# Interface edits to a minibinder against a gammaproteobacterial transcriptional regulator

The target is a transcriptional regulator from Gammaproteobacteria, or possibly one domain of it. The binding site comprises helices and loops near the start of its chain, together with residues toward the end. The starting binder was a helical protein of 89 residues. All structures and binding effects described here were computed and would need confirmation by experiment.

Target sequence: MNCNPINWEDVPYTPSKYDDVTVPNGVVSIIVDQDVSILAAWRIYRGLSQYEVAEKLNTAQSTVSQWEASDRPQKRTREKLAALYNCTPEQLIP

Starting binder sequence: SKEEVVREFIEFLEKRRGKFSDREKKIADEYIEELREMMEEKGISSKELLRSLELAVRLMLELLEKRGFNDEDELRRLLEKVREIIRSQ

In silico complex, binder last:
Amino acid sequence: MNCNPINWEDVPYTPSKYDDVTVPNGVVSIIVDQDVSILAAWRIYRGLSQYEVAEKLNTAQSTVSQWEASDRPQKRTREKLAALYNCTPEQLIP
Amino acid sequence: SKEEVVREFIEFLEKRRGKFSDREKKIADEYIEELREMMEEKGISSKELLRSLELAVRLMLELLEKRGFNDEDELRRLLEKVREIIRSQ
């Protein structure tokens, strides 16, 4: 029987002076691998369910689902989610 | 310039569209439309345009790399150009 002692972690994201604009590799990989919107990818990247996002933003889960299905989320929506996901609204532009 | 890199990316996609998978075609078509709209909108910030462009190039590069598309080096070069412009902002 073999043990796998190696701790699985993503390669650390290296901060740069343009982190406010660029999207982490982990988010891009989720978009590609799971075929989801950038909003859904950020939620998954932060480990949140749609229900948890709705609860934290005092809205309905259906509203979160609608935001994630939109091909052009409003700037106001991106600002709310950016605060929750600890990123910038520019990082949520599809 | 950012406008020149946007045009270069759109040309890359249009010239190679016939070799793309259905998913790649859908993504390419959506970004072509979005980037053209952003280039025409008054008041769109350079930051928003460059962020969308950088993401679009990265998505196409990752999709094409996974199936061994031959022209991926051109996308890597485009990505470097985009990132240099972002750094200079």
């Amino acid at each position: 029987m073999n043990c796998n002692p190696i701790n699985w972690e993503d390669v650390p994201y290296t901060p740069s002076k343009y982190d406010d604009v660029t999207v982490p590799n982990g988010v891009v990989s989720i978009i590609v691998d799971q075929d989801v919107s950038i909003l859904a990818a950020w939620r998954i990247y932060r480990g949140l369910s749609q229900y948890e996002v709705a609860e934290k933003l005092n809205t309905a889960q259906s509203t979160v689902s609608q935001w994630e299905a939109s091909d052009r989320p409003q700037k106001r929506t991106r600002e709310k989610l950016a605060a929750l996901y600890n990123c910038t609204p520019e990082q949520l532009i599809p | 310039s950012k406008e020149e890199v946007v045009r270069e990316f759109i040309e890359f996609l249009e010239k190679r569209r016939g070799k793309f998978s259905d998913r790649e075609k859908k993504i390419a078509d959506e970004y072509i439309e979005e980037l053209r709209e952003m280039m025409e909108e008054k008041g769109i910030s350079s930051k928003e345009l460059l962020r969308s462009l950088e993401l679009a190039v990265r998505l196409m590069l990752e999709l094409l790399e996974k199936r061994g598309f031959n022209d991926e080096d051109e996308l890597r070069r485009l990505l470097e150009k985009v990132r240099e412009i972002i750094r200079s902002q």

Every edit was made in the binder and compared with the baseline, the best design up to that round.

## 1. Arg23Ile

Arg23, in binder helix 2, hydrogen-bonded to the target backbone at Ile31 and Val32, lay against Val32 and formed a salt bridge with Asp35. In the Arg23Ile variant, predicted binding was much weaker than in the baseline. No reliable pose emerged. Isoleucine has neither a positive charge nor side-chain hydrogen-bond donors, which probably cost this anchor.

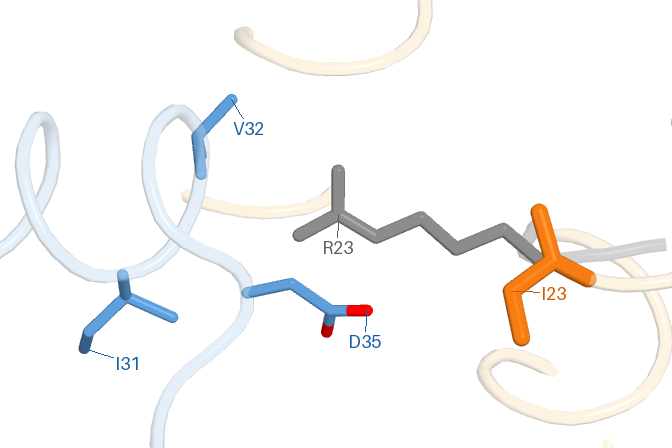
Arg23Ile overlaid on the baseline pose, with the old side chain gray, the new one orange and target Ile31, Val32 and Asp35 blue. Only one of the repeated predictions is pictured each time, with dashes for its possible hydrogen bonds; some don't hold up in repeat predictions, and the text doesn't count them.

## 2. Arg58Thr

Arg58, in binder helix 3, hydrogen-bonded to target Asn25 and the backbone of target Val23. Arg58Thr was predicted to weaken the interaction greatly. The binder could not be placed with confidence, and threonine was probably too short to reach those partners.

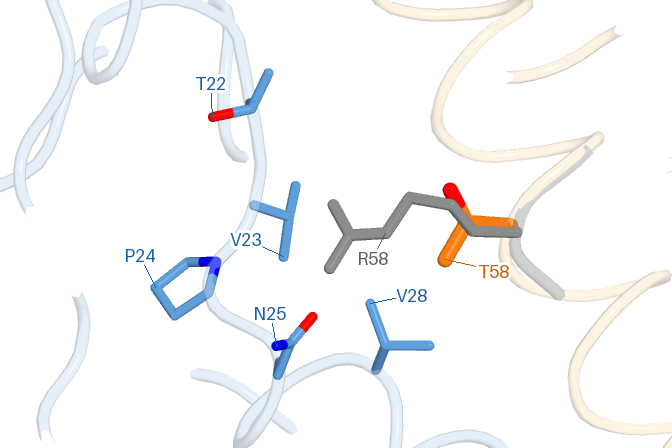
Arg58Thr overlaid on the baseline pose near target Val23 and Asn25.

## 3. Arg58Gln

Glutamine next replaced the arginine that bonded to target Val23 and Asn25. The Arg58Gln variant showed far poorer predicted binding. Its pose was uncertain. Glutamine can donate hydrogen bonds, but it apparently could not stand in for the longer, charged arginine.

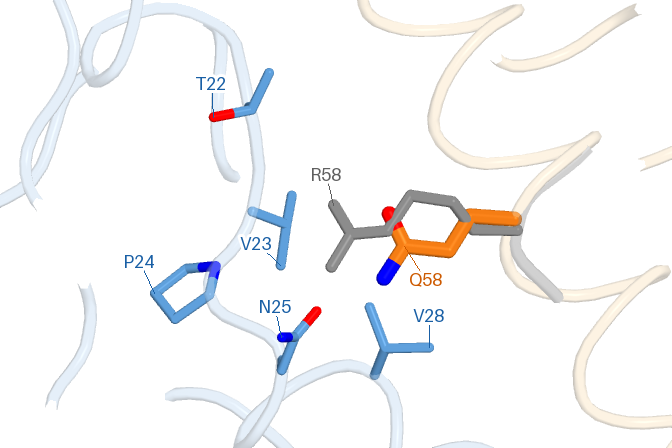
Arg58Gln overlaid on the baseline pose near target Val23, Asn25 and Val28.

## 4. Glu34Trp

Glu34, in binder helix 2, only grazed target Arg72. In the Glu34Trp variant, modelled binding was much weaker than in the baseline. No dependable pose was obtained. So faint an original contact does not explain the loss, although the bulky indole ring may have been hard to accommodate.

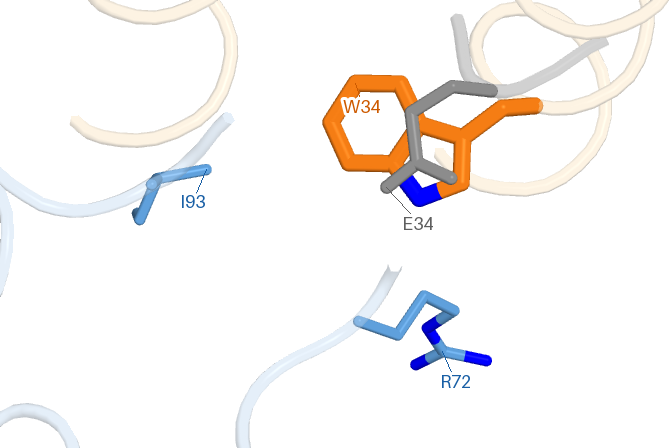
Glu34Trp overlaid on the baseline pose near target Arg72 and Ile93.

## 5. Lys66Phe

Lys66, in binder helix 3, rested against target Val32 and formed a salt bridge with Asp33. Lys66Phe was computed to weaken the interaction sharply. The binder's placement became unclear. Phenylalanine might cover a valine, but it offers no charge to an aspartate, a likely reason for the loss.

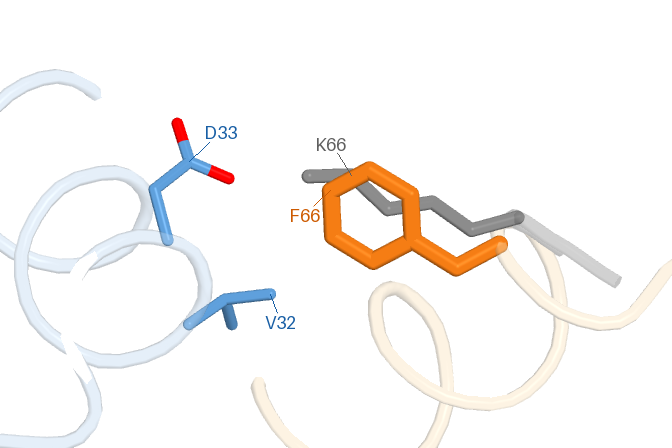
Lys66Phe overlaid on the baseline pose beside target Val32 and Asp33.

## 6. Arg23Asn + Glu54Gly

Arg23 held target Ile31, Val32 and Asp35, while Glu54, in binder helix 3, touched target Thr22. The Arg23Asn + Glu54Gly variant showed much poorer predicted binding. It had no trustworthy pose. Asparagine cannot form the salt bridge, and glycine removes a side chain and tends to destabilize helices, so either edit could have been responsible.

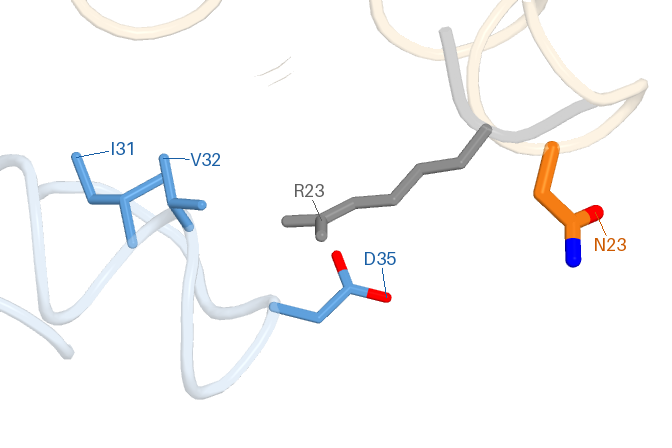
Arg23Asn overlaid on the baseline pose near target Ile31, Val32 and Asp35.

## 7. Arg51Gln + Glu62Gln

In binder helix 3, Arg51 contacted target Val21 and Glu90 and hydrogen-bonded to the Glu90 backbone. Glu62 lay against target Val32, close to the like-charged Asp33. In the Arg51Gln + Glu62Gln variant, predicted binding fell far below the baseline. The pose was unresolved. Any relief of charge repulsion may have been outweighed by lost contacts, but the edits could not be assessed separately.

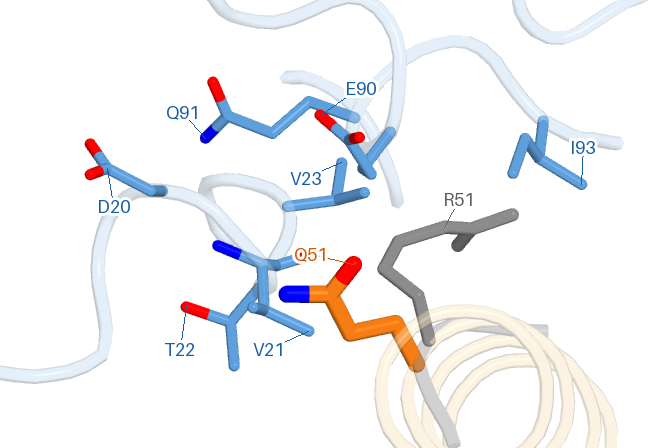
Arg51Gln overlaid on the baseline pose near target Val21, Glu90 and Ile93.

## 8. Glu62Asp

This edit shortened the acidic side chain beside target Val32 and Asp33. Glu62Asp was predicted to weaken the interaction severely. No credible pose was found. Aspartate keeps the negative charge while offering less hydrocarbon to the valine, and it suits helices less well; both may have mattered.

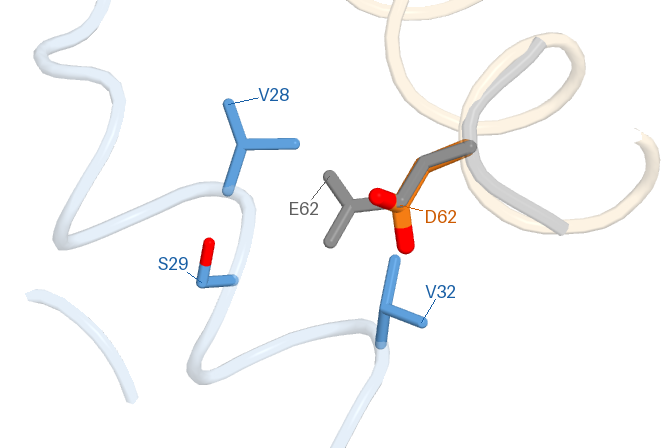
Glu62Asp overlaid on the baseline pose near target Val28, Ser29 and Val32.

## 9. Arg58Gln + Glu62Leu

Arg58 bonded to target Val23 and Asn25, and Glu62, a helical turn away, touched target Val32. The Arg58Gln + Glu62Leu variant showed poorer predicted binding. The decline was smaller than with Arg58Gln alone, suggesting that leucine partly compensated. That inference was tentative, because neither variant gave a reliable pose.

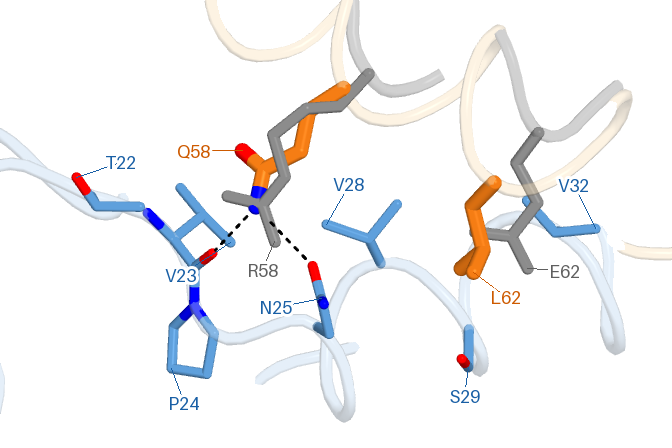
Arg58Gln + Glu62Leu with target Val23, Asn25, Val28 and Val32.

## 10. Arg58Phe

An aromatic ring replaced the arginine that bonded to target Val23 and Asn25. In the Arg58Phe variant, computed binding was far weaker than in the baseline. The binder's position was uncertain. Size alone seemed insufficient here, since phenylalanine cannot supply the hydrogen bonds.

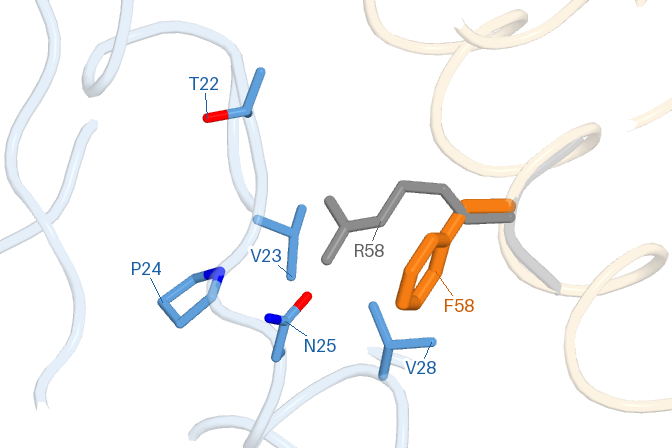
Arg58Phe overlaid on the baseline pose near target Val23, Pro24 and Asn25.

## 11. Arg58Val

A small, branched side chain took the place of the same arginine facing target Val23 and Asn25. Arg58Val was predicted to weaken the interaction greatly. Again the pose was undetermined. With threonine, glutamine and phenylalanine, this result suggested a need for both reach and hydrogen-bond donation.

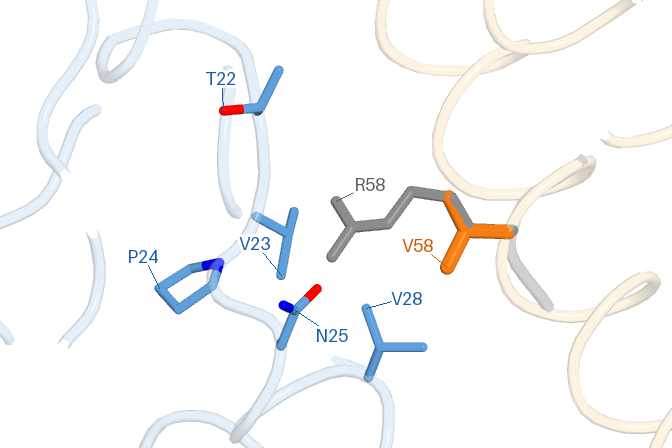
Arg58Val overlaid on the baseline pose near target Thr22, Val23 and Asn25.

## 12. Glu34Ile

The edit replaced the helix 2 glutamate that lightly touched target Arg72. The Glu34Ile variant showed much better predicted binding and became the baseline. Ile34 only brushed target Asp71, Arg72 and Pro94, and binder Lys66 lost its contact with target Val32. These contacts did not account for so large a gain. A compact hydrophobic group may simply have suited this edge better than glutamate or the larger tryptophan.

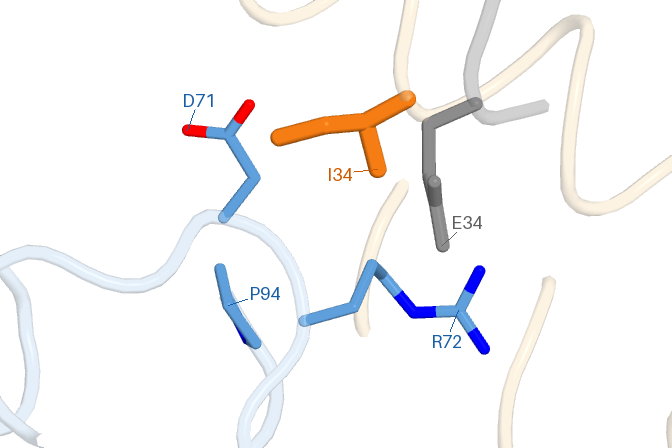
Glu34Ile with target Asp71, Arg72 and Pro94.

## 13. Lys47Phe

In the new baseline, Lys47 of binder helix 3 lay against target Val21. In the Lys47Phe variant, predicted binding was stronger, and the edit was carried forward. Phe47 contacted both Val21 and Lys17 of the target, and binder Arg58 gained a hydrogen bond to target Thr22. The ring probably covered the nonpolar valine surface better than a flexible, charged lysine did.

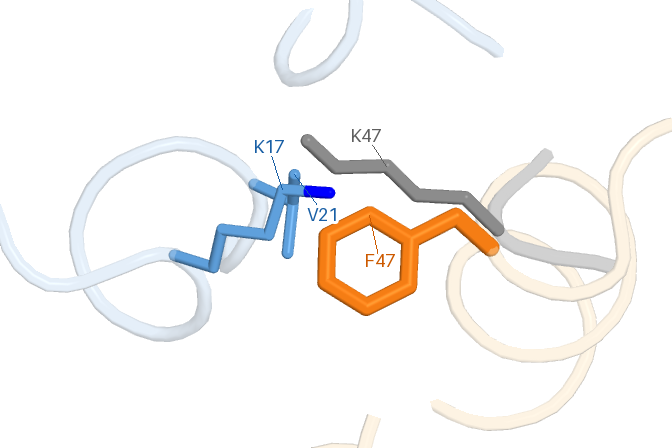
Lys47Phe with target Lys17 and Val21.

## 14. Glu37Gln + Glu62Lys

Glu37, in binder helix 2, made marginal contact with target Arg72. Glu62 now hydrogen-bonded to target Ser29 and remained beside Val32 and Asp33. Glu37Gln + Glu62Lys was predicted to weaken the interaction substantially. The binder adopted a different pose, in which Gln37 skimmed target Tyr18, while Lys62 touched target Ile31 and paired with Asp35. The new salt bridge apparently did not make up for the original arrangement, though neither edit was isolated.

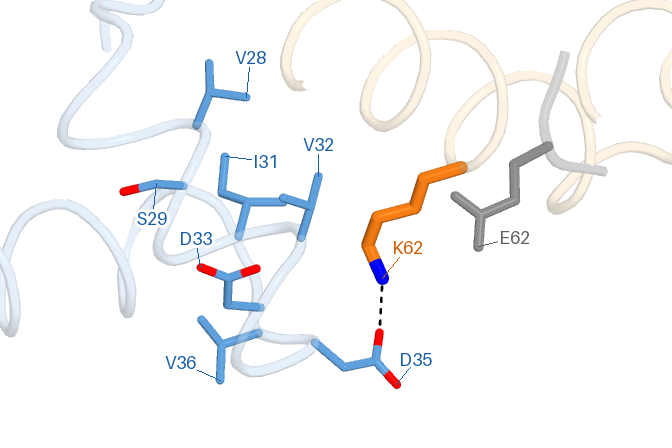
Glu62Lys with target Ser29, Ile31, Val32, Asp33 and Asp35.

## 15. Arg51Glu

At this stage Arg51 lay against target Val21, Val23 and Ile93 and hydrogen-bonded to the backbone of Glu90, Ile93 and Pro94. The Arg51Glu variant showed far poorer modelled binding. No dependable pose remained. Glutamate cannot donate those bonds, and it probably brought an unfavorable charge close to target Glu90.

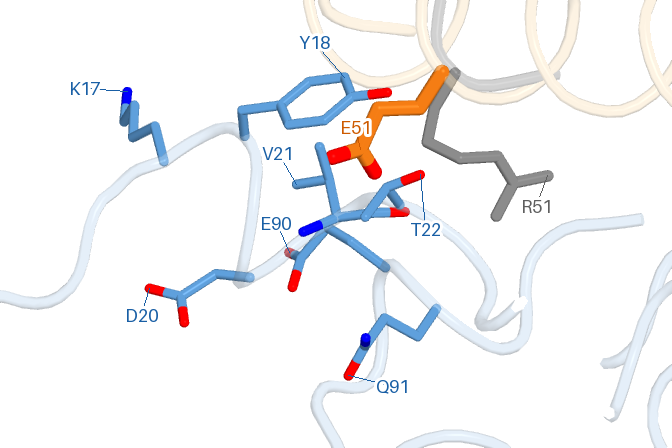
Arg51Glu overlaid on the baseline pose near target Val21, Thr22, Glu90 and Gln91.

## 16. Arg51Met + Glu62Leu

Arg51 spanned target Val21 and the end of the target chain, while Glu62 met target Ser29 and Val32 near Asp33. In the Arg51Met + Glu62Leu variant, predicted binding was stronger than in the baseline, and both edits were retained.

Met51 nestled against target Val21, Thr22, Glu90 and Gln91, and Leu62 against Val32. Binder Arg23 gained contact with target Val32, and Ile34 settled against target Arg72, although binder Glu48 came near the like-charged target Glu90. Binder Lys26 lost its salt bridge to target Asp35, Met38 drew back from target Arg72, and Phe47 left target Lys17.

Nonpolar contact may have replaced the arginine's hydrogen bonds, and leucine removed a negative charge near target Asp33. The gain could be credited only to the pair.

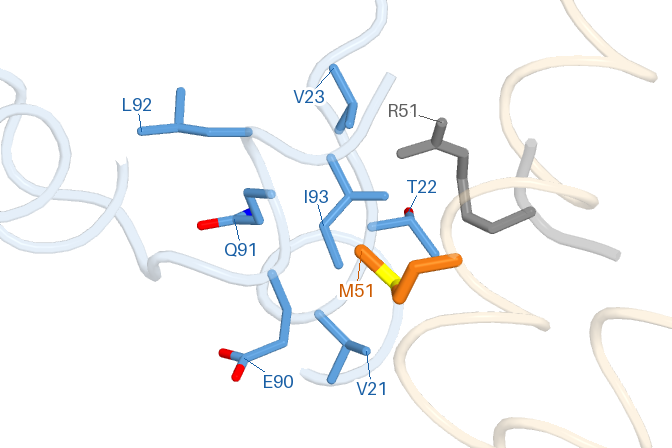
Arg51Met with target Val21, Thr22, Glu90 and Gln91.

## 17. Ser52Glu

Ser52, in binder helix 3, hydrogen-bonded to the backbone of Pro94, the last target residue modelled. Ser52Glu was predicted to weaken the interaction greatly. The pose shifted, leaving Glu52 only in faint contact with Pro94. Binder Leu59 and Leu62 reached target Val28, but Ile34, Phe47 and Glu48 parted from target Arg72, Glu90 and Ile93, respectively. A larger, acidic side chain probably fitted poorly where the small hydroxyl had bonded.

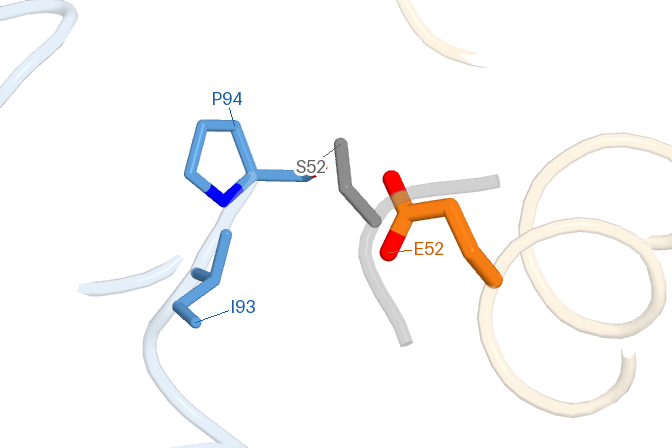
Ser52Glu with target Ile93 and Pro94.

## 18. Met38Ser + Arg87Leu

Met38, in binder helix 2, lightly touched target Arg72 and Ile93, and Arg87, in helix 4, grazed target Tyr18. The Met38Ser + Arg87Leu variant showed essentially unchanged predicted binding and was not adopted. Ser38 made no persistent target contact, whereas Leu87 rested against target Lys17 and Tyr18. Both positions may have been peripheral, or a loss and a gain may have cancelled.

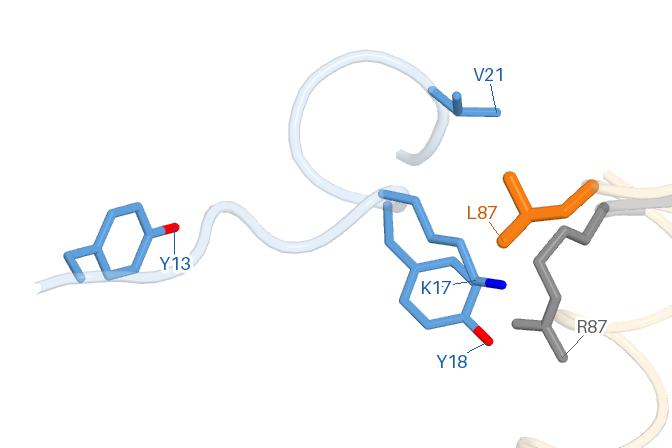
Arg87Leu with target Tyr13, Lys17, Tyr18 and Val21.

## Final design and preferences of the target

The best design, from round 16, carried Glu34Ile + Lys47Phe + Arg51Met + Glu62Leu. Its predicted binding was far better than that of the starting binder, and its interface was modelled with confidence.

Final binder sequence: SKEEVVREFIEFLEKRRGKFSDREKKIADEYIEILREMMEEKGISSFELLMSLELAVRLMLLLLEKRGFNDEDELRRLLEKVREIIRSQ

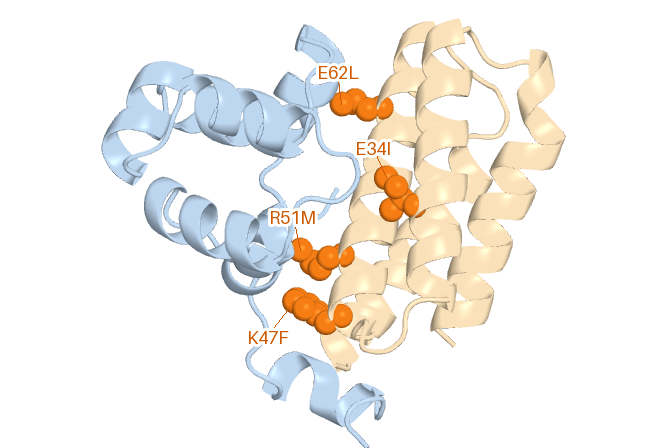
The final complex, with the target pale blue, the binder pale orange and the side chains that differ from the start as orange spheres.

The predictions favored keeping the binder's polar anchors: Arg23 for target Asp35 and the Ile31 and Val32 backbone, Arg58 for target Asn25 and the Val23 backbone, Lys66 for target Asp33, and the small Ser52 for the target Pro94 backbone. Every variant that replaced one of these was predicted to bind less well.

Around those anchors, the predictions favored hydrophobic side chains: isoleucine at binder position 34 beside target Arg72, phenylalanine at 47 against target Val21 and, as a pair, methionine at 51 near target Val21 and leucine at 62 against target Val32. Binder Leu55, Leu59 and Leu63 added nonpolar contact, and Glu37 and Glu41 formed salt bridges with target Arg72, although none of these was tested alone.

The predictions argued against shortening or neutralizing the basic anchors, placing tryptophan at binder position 34, or introducing glutamate at 51 or 52 or aspartate at 62. Overall, they favored long, positive side chains at the target's Asp33, Asp35 and exposed backbone, with well-fitted nonpolar groups over its valines.